Tuning a minibinder against a bacterial GAF domain-containing protein

Our target was a bacterial GAF domain-containing protein: MRSKKDTNADSTSKADLLDALKGAHEQIQQLKNSLDEYKWLEGALRRRTFELSERLKELDCLYAISSKLVAPTSSLQKILADIINLIPCGWQYPKSTCARLAFNGYEYCTSNFSETKLKQSAFIRQGKKRIGVLEVFLLPSPILDKHQPFLPQEKQLLNLIAIWIGIIIDYRK

We started from this 69-residue minibinder: ARELLRFILNNPHFREALREYFPEKGGEDSEERAERFIERLERKIEEGDEEELADLLFFAMLFMYDYLQ

The two are predicted to dock like this:
């Protein structure tokens, strides 16, 4: 049995090799097509993960701020300083974000504070009266997305924090 | 925390947000629905422990965040 197979092997082996090469070539093309699809799917998943990560940062920021508001022994100055230092963690680029609160002649800044042209602001209000201003600045960084340095919801987050600063100022006066 | 939550519940902006959250339904206007909800919150504030009050404060902050969106 084995010797009969070996006698015919050369001509059958050439035809089998050509069929195997054609099959392998088709399989390589199918893998290339699948790789293109996986790259497209991976990009979509990465964008979704980024969006969810930014939502978690916002919630973590608000939770940390609420925890400072319930601290019974902290002075107003301590509470405001703590809130200002918590702000950067809610933004896209925490290490490249800095903040300033100006209220009633007082100024509270993050340790990395520097004024830049990339800023957002919100007024601190008592009723219709503007009593201060809350500002967020982006420091120069190679990782900044120049097209969208701030996300739209970050302005709403800043507005909310400004409202709560106004509330705590009213409460503590 | 209990006194801060009482202060927040009496804040006109917070009450306005609640009225807009509870639209008119079944002959009861939004103000009546919001006041009934506030009465329930007042009971939770007076009866809650410190952990429950911290949770209520965080939920009030989240509510205002959703209202501003």
């Amino acid at each position: 049995m084995r010797s009969k197979k070996d006698t015919n092997a050369d001509s059958t082996s050439k035809a089998d090799l050509l069929d195997a090469l054609k099959g392998a070539h088709e399989q390589i093309q199918q893998l290339k097509n699948s790789l293109d699809e996986y790259k497209w799917l991976e990009g979509a998943l990465r964008r979704r993960t980024f969006e969810l990560s930014e939502r978690l940062k916002e919630l973590d920021c608000l939770y940390a701020i609420s925890s400072k508001l319930v601290a019974p022994t902290s002075s107003l100055q301590k509470i405001l300083a703590d809130i200002i230092n918590l702000i950067p963690c809610g933004w896209q680029y925490p290490k490249s974000t800095c903040a300033r609160l100006a209220f009633n002649g007082y100024e509270y800044c993050t340790s990395n504070f520097s004024e830049t042209k990339l800023k957002q602001s919100a007024f601190i209000r008592q009723g219709k009266k503007r009593i201060g201003v809350l500002e967020v600045f982006l420091l120069p960084s190679p990782i900044l997305d120049k097209h969208q340095p701030f996300l739209p919801q970050e302005k709403q987050l800043l507005n909310l924090i400004a409202i709560w600063i106004g509330i705590i100022i009213d409460y503590r006066k | 925390a209990r006194e801060l939550l009482r202060f927040i519940l009496n804040n006109p902006h917070f009450r306005e947000a609640l009225r807009e959250y509870f639209p008119e339904k079944g002959g009861e206007d939004s103000e009546e629905r919001a006041e009934r909800f506030i009465e329930r919150l007042e009971r939770k504030i007076e009866e809650g422990d410190e952990e429950e009050l911290a949770d209520l404060l965080f939920f009030a902050m989240l509510f205002m965040y959703d209202y501003l969106q």

Every structure and binding effect here was computed rather than measured.

As for our first mutant, F7W+A60S, the binder ended up with weaker predicted binding. Its F7 had rested against the target's I167, D170 and Y171, and its A60 against W164. With a bulkier ring at one site and a polar hydroxyl at the other, the complex could not be modelled reliably, and we could not blame either change individually.

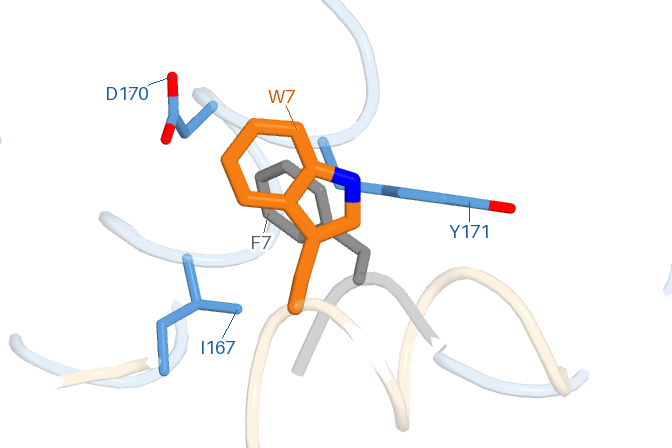
F7W beside the target's I167, D170 and Y171, with the old side chain gray, the new one orange and target residues blue. Each close-up shows one of several predicted models, with close polar atoms joined by dashes; the discussion ignores those that don't recur across predictions.

The predicted interface for E3Q+F58Q+Y65H was likely worse than that of the running best, still the starting design. Binder E3 had touched the target's Y171, and binder F58 its L62 and Y63. Binder Y65 had hydrogen-bonded to target E58 while lying against L62, Q156, L157 and L160. No dependable placement emerged, perhaps because two large rings gave way to smaller, more polar groups.

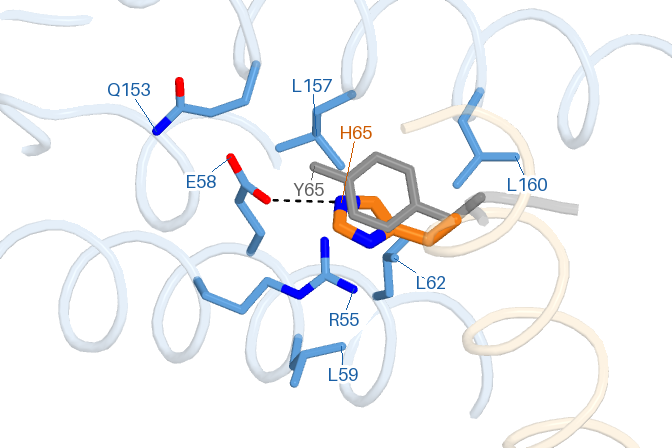
Y65H with the target's R55, E58, L59, L62, Q153, L157 and L160.

Taken alone, the A1M mutant was predicted to bind far more tightly, and it became the running best. Methionine touched the target's V70, as alanine had, presumably offering it more nonpolar surface. Elsewhere, the binder's N11, H13 and M64 picked up the target's I167, I163 and W164 respectively, while its L4 lost I168 and its L57 lost V70. The benefit may therefore have involved a resettling of the interface.

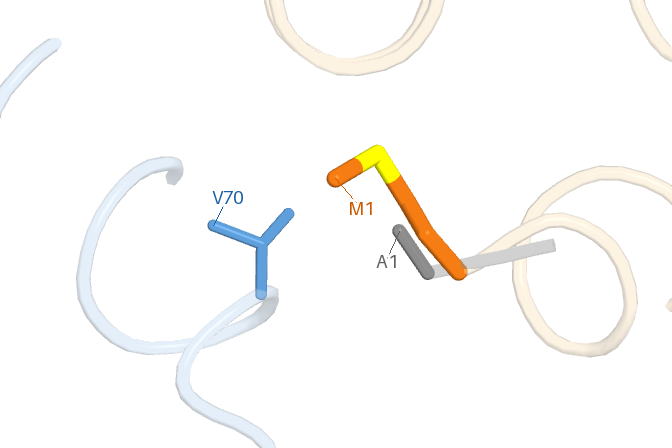
A1M next to the target's V70.

F7Y, applied to this binder, yielded a looser predicted complex. Tyrosine kept phenylalanine's contacts with the target's I167, D170 and Y171, and even added a hydrogen bond to D170. The contacts did not explain the loss, though a hydroxyl must shed water to make such a bond and does not always recover that cost.

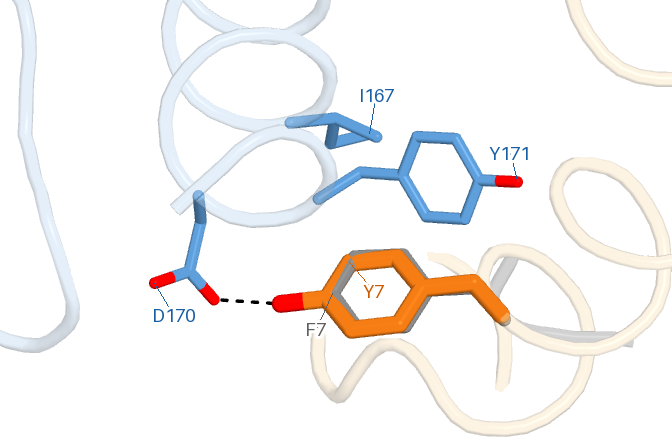
F7Y among the target's I167, D170 and Y171.

As for L68R, the binder ended up far worse in predicted binding. Its L68, on helix 4, had sat against the target's Q156, N159 and L160, and with arginine there the docking became uncertain. A long, charged side chain was probably a poor replacement for leucine against the greasy L160.

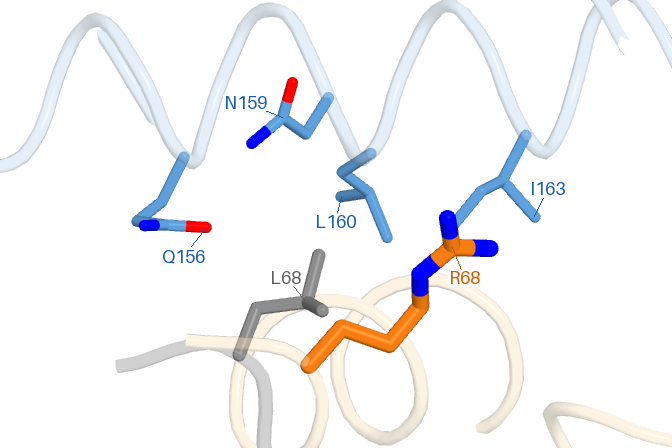
L68R laid onto the earlier design's pose, near the target's Q156, N159, L160 and I163.

The modelled interface for L57S+F58Q was likely much worse than that of the running best. These neighbours on the binder's helix 4 had covered the target's S66 and W164, and its L62 and Y63, respectively. Making both smaller and polar left no trustworthy arrangement, plausibly because too much hydrophobic cover went at once.

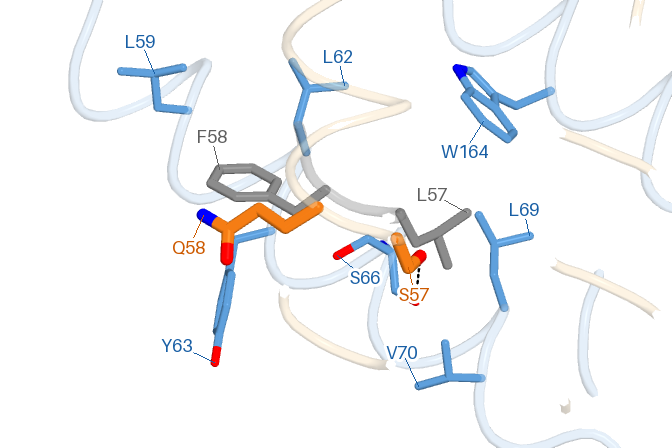
L57S+F58Q with the target's L59, L62, Y63, S66, L69, V70 and W164.

The L4F+E46D mutant was expected to bind more tightly, and both changes were carried forward. On the binder's helix 1, L4 had reached only the target's L69 and Y171. Phenylalanine kept those, added W164, I167 and I168, and made a backbone hydrogen bond to Y171, while binder L57 regained V70. Position 46 had no lasting target contact in either form. The ring filling a hydrophobic patch was the natural explanation, although it was never tested separately.

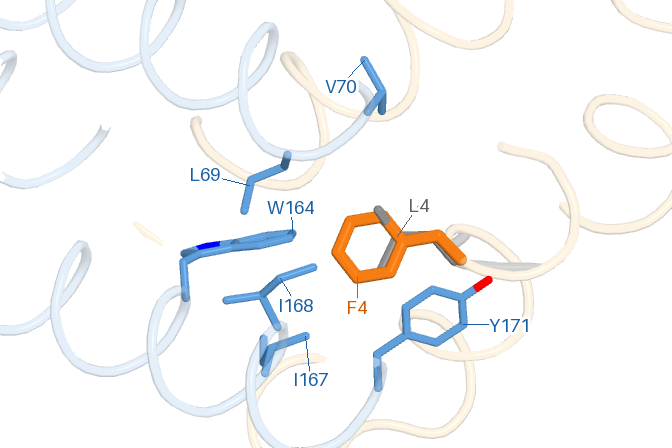
L4F among the target's L69, V70, W164, I167, I168 and Y171.

P23R+D66E, applied to the new running best, yielded a far looser binder in the prediction. Neither position held a steady target contact before or after. Yet the binder's N11 and H13 let go of the target's I167 and I163, while its M61 gained L69. The cause was unclear, though replacing a rigid loop proline could have altered the binder's own shape.

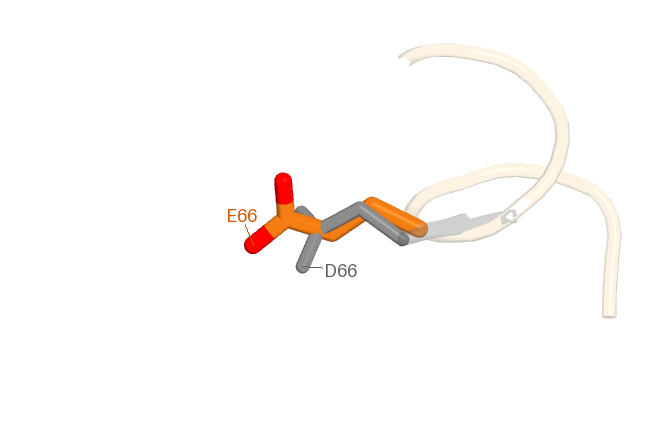
D66E, with no target residue close enough to be drawn.

As for N11F+H13W+L68Q, computed binding ended up much weaker. The binder's F11 touched target I167, as asparagine had, and W13 met that same residue in place of I163. Q68 kept the target's L160 but lost Q156 and N159. Binder M64 also lost W164, while binder F58 gained L59. So the added rings seemed to buy little new coverage, though the three effects could not be separated.

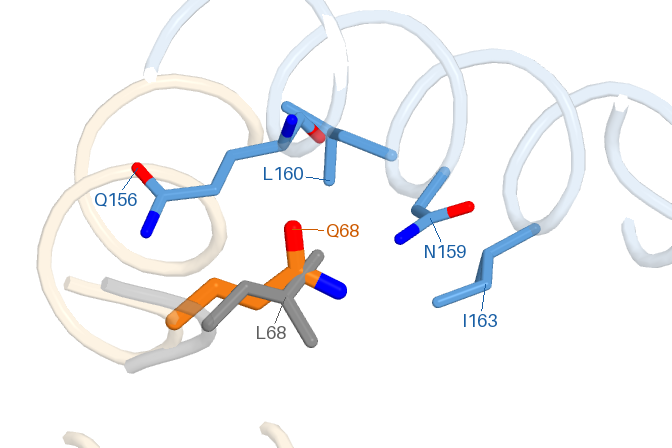
L68Q near the target's Q156, N159, L160 and I163.

The predicted interface for H13K+I38A was likely far worse than that of the running best. Binder H13 had leaned on the target's I163, which lysine only grazed. Binder M64 again lost W164, although M61 gained the target's L69 and Y65 packed against its E58. Position 38, on helix 3, made no steady target contact, so any harm from trimming it would have been indirect, perhaps through the binder's own packing.

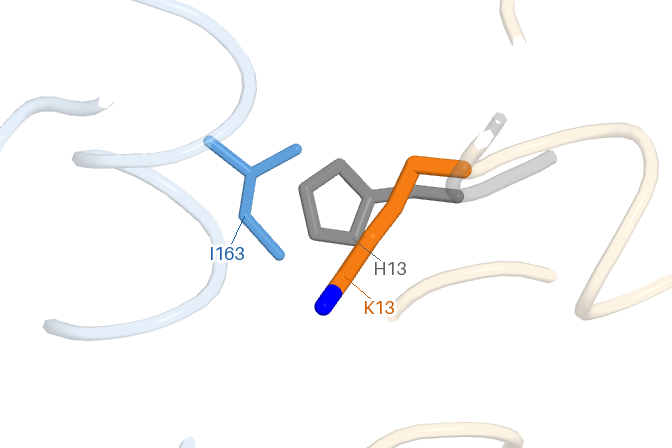
H13K beside the target's I163.

The M61F+Y65V mutant was predicted to bind far less tightly. Binder M61 had nestled among the target's L62, I65, S66 and W164, and binder Y65 had hydrogen-bonded to both E58 and the backbone of Q153. The mutant had no convincing bound position. A rigid ring may have crowded the first site, and valine was probably too short for the second.

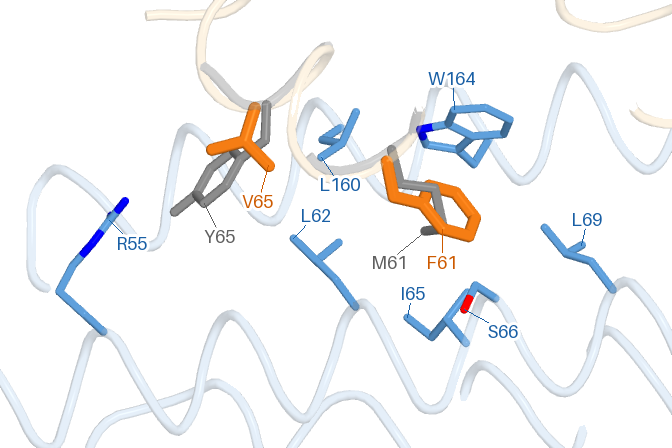
M61F+Y65V with the target's R55, L62, I65, S66, L69, L160 and W164.

Y65L, applied by itself, yielded a much looser modelled complex. Leucine touched the target's E58, Q156 and L160, but lost L62, L157 and both hydrogen bonds, and binder M61 reaching L69 did not compensate. This single change suggested that the site needed tyrosine's long ring and hydroxyl tip, which fitted the earlier mutants carrying histidine or valine there.

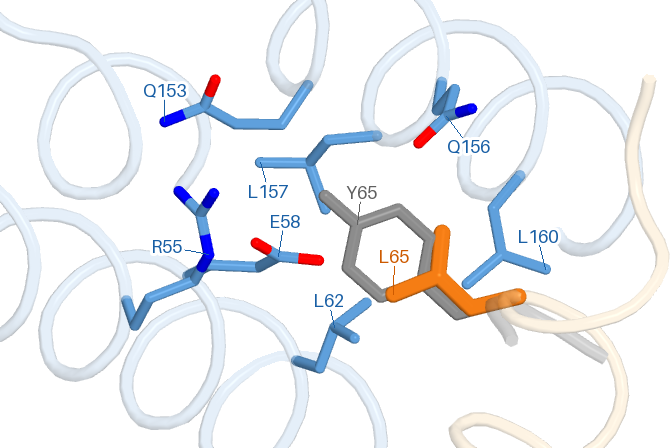
Y65L among the target's R55, E58, L62, Q153, Q156, L157 and L160.

As for E3V+M61L+L68I, the binder ended up far worse in predicted binding, with no reliable docking. The original residues had met the target at Y171, at the L62, I65, S66 and W164 cluster, and around L160, respectively. The last two changes kept the side chains hydrophobic but altered their branching, so shape may have mattered, although E3V could also have contributed.

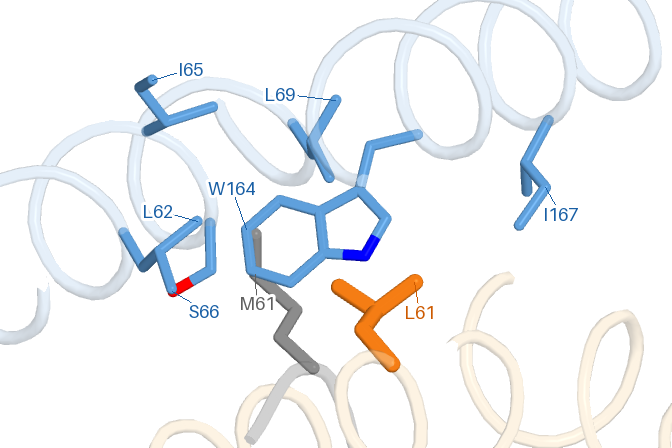
M61L with the target's L62, I65, S66, L69, W164 and I167.

The computed interface for G48A+A54L+A60I was likely better than that of the running best, and all three changes were kept. Binder A60 had by now only brushed the target's W164, whereas isoleucine packed against it. L54 lightly touched the target's Y63, S66, S67 and V70, where alanine had made no steady contact, and binder F4 gained V70. Loop position 48 had no lasting target contact either way. Extra nonpolar bulk along helix 4 plausibly helped, but no change was isolated.

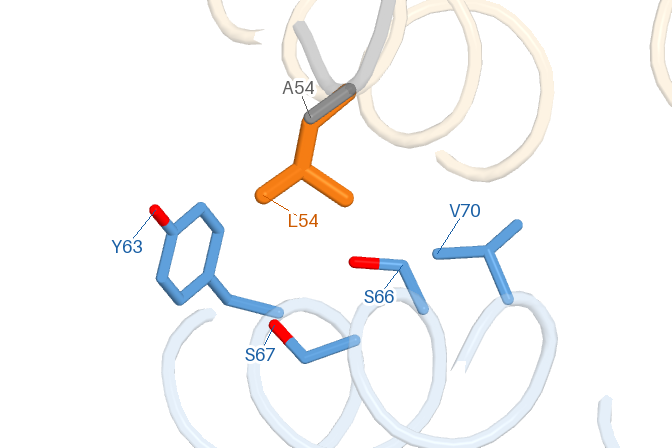
A54L near the target's Y63, S66, S67 and V70.

The N11V+M64L mutant was expected to bind less tightly than this new running best. Valine still met the target's I167 and leucine still met its W164, while the binder's M61 and L68 gained L69 and I163 respectively. Those contacts gave no reason for the decline.

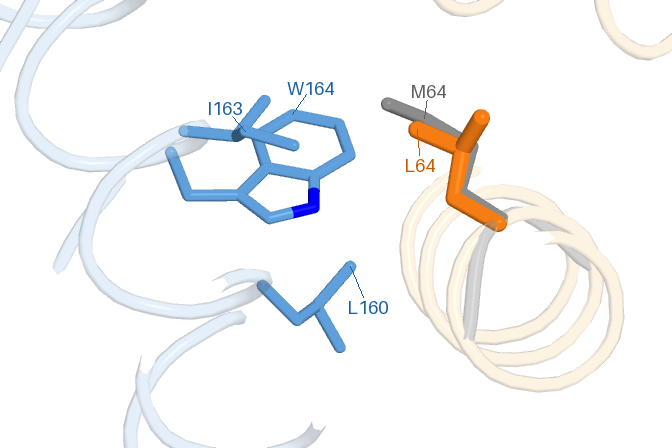
M64L beside the target's L160, I163 and W164.

I8M, applied to this binder, yielded a looser predicted complex. On helix 1, methionine kept isoleucine's contact with the target's W164 and added I167. Binder L54 settled on target S66, but binder M61 lost target L62. The longer, floppier side chain may have disturbed the packing around W164.

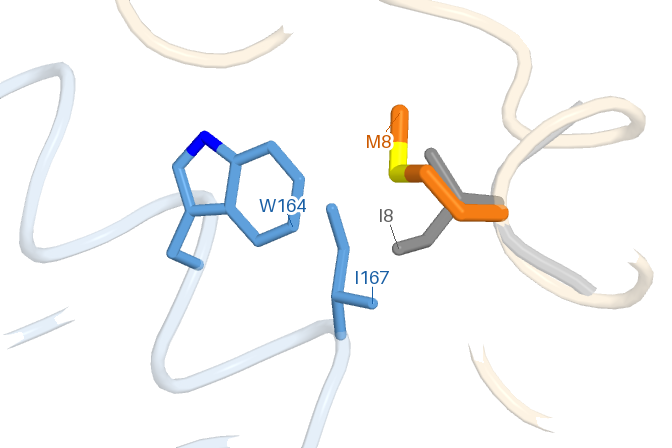
I8M against the target's W164 and I167.

As for F4D, the binder ended up with far weaker predicted binding, and its position on the target became uncertain. Its F4 had contacted the target's L69, V70, W164, I167, I168 and Y171. A short, charged aspartate presumably could neither fill that hydrophobic patch nor tolerate burial there, consistent with the gain when phenylalanine arrived.

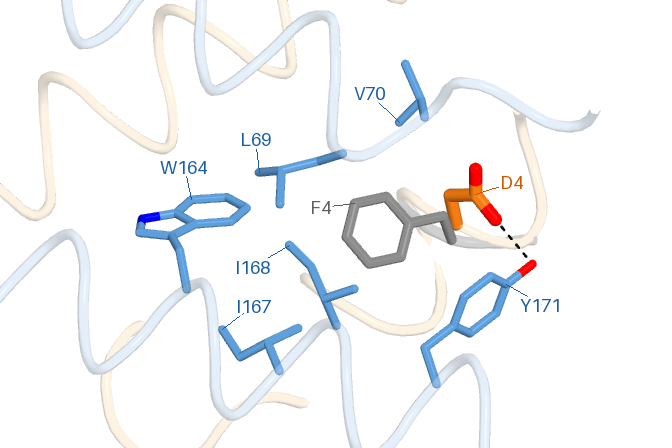
F4D among the target's L69, V70, W164, I167, I168 and Y171.

The best design overall thus carried A1M+L4F+E46D+G48A+A54L+A60I. It had a confidently modelled interface and was predicted to bind far better than the start: MREFLRFILNNPHFREALREYFPEKGGEDSEERAERFIERLERKIDEADEEELLDLLFFIMLFMYDYLQ

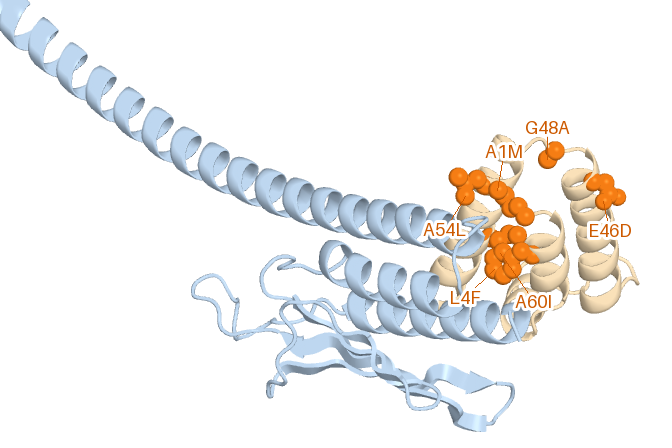
The whole final complex, with the target pale blue, the binder pale orange and side chains that differ from the start as orange spheres.

So what did this target want? The predictions favored well-fitted hydrophobic cover over its helices. At the binder's N-terminal end, that meant methionine at 1 against target V70, phenylalanine at 4 in the patch between L69 and Y171, and phenylalanine at 7 against I167 and Y171. The target's W164 was a hub, surrounded by the binder's F4, I8, L57, I60, M61 and M64.

Along helix 4, the predictions also favored keeping F58 against the target's L62 and Y63, L68 against its L160, and tyrosine at 65, hydrogen-bonded to its E58 and the backbone of Q153. Binder D66 formed a salt bridge with target R55 in the final model, though its value was not isolated. What they disfavored was charge at binder positions 4 and 68, a smaller residue at 65, and even the mild changes F7Y and I8M, where an added contact still came with weaker predicted binding.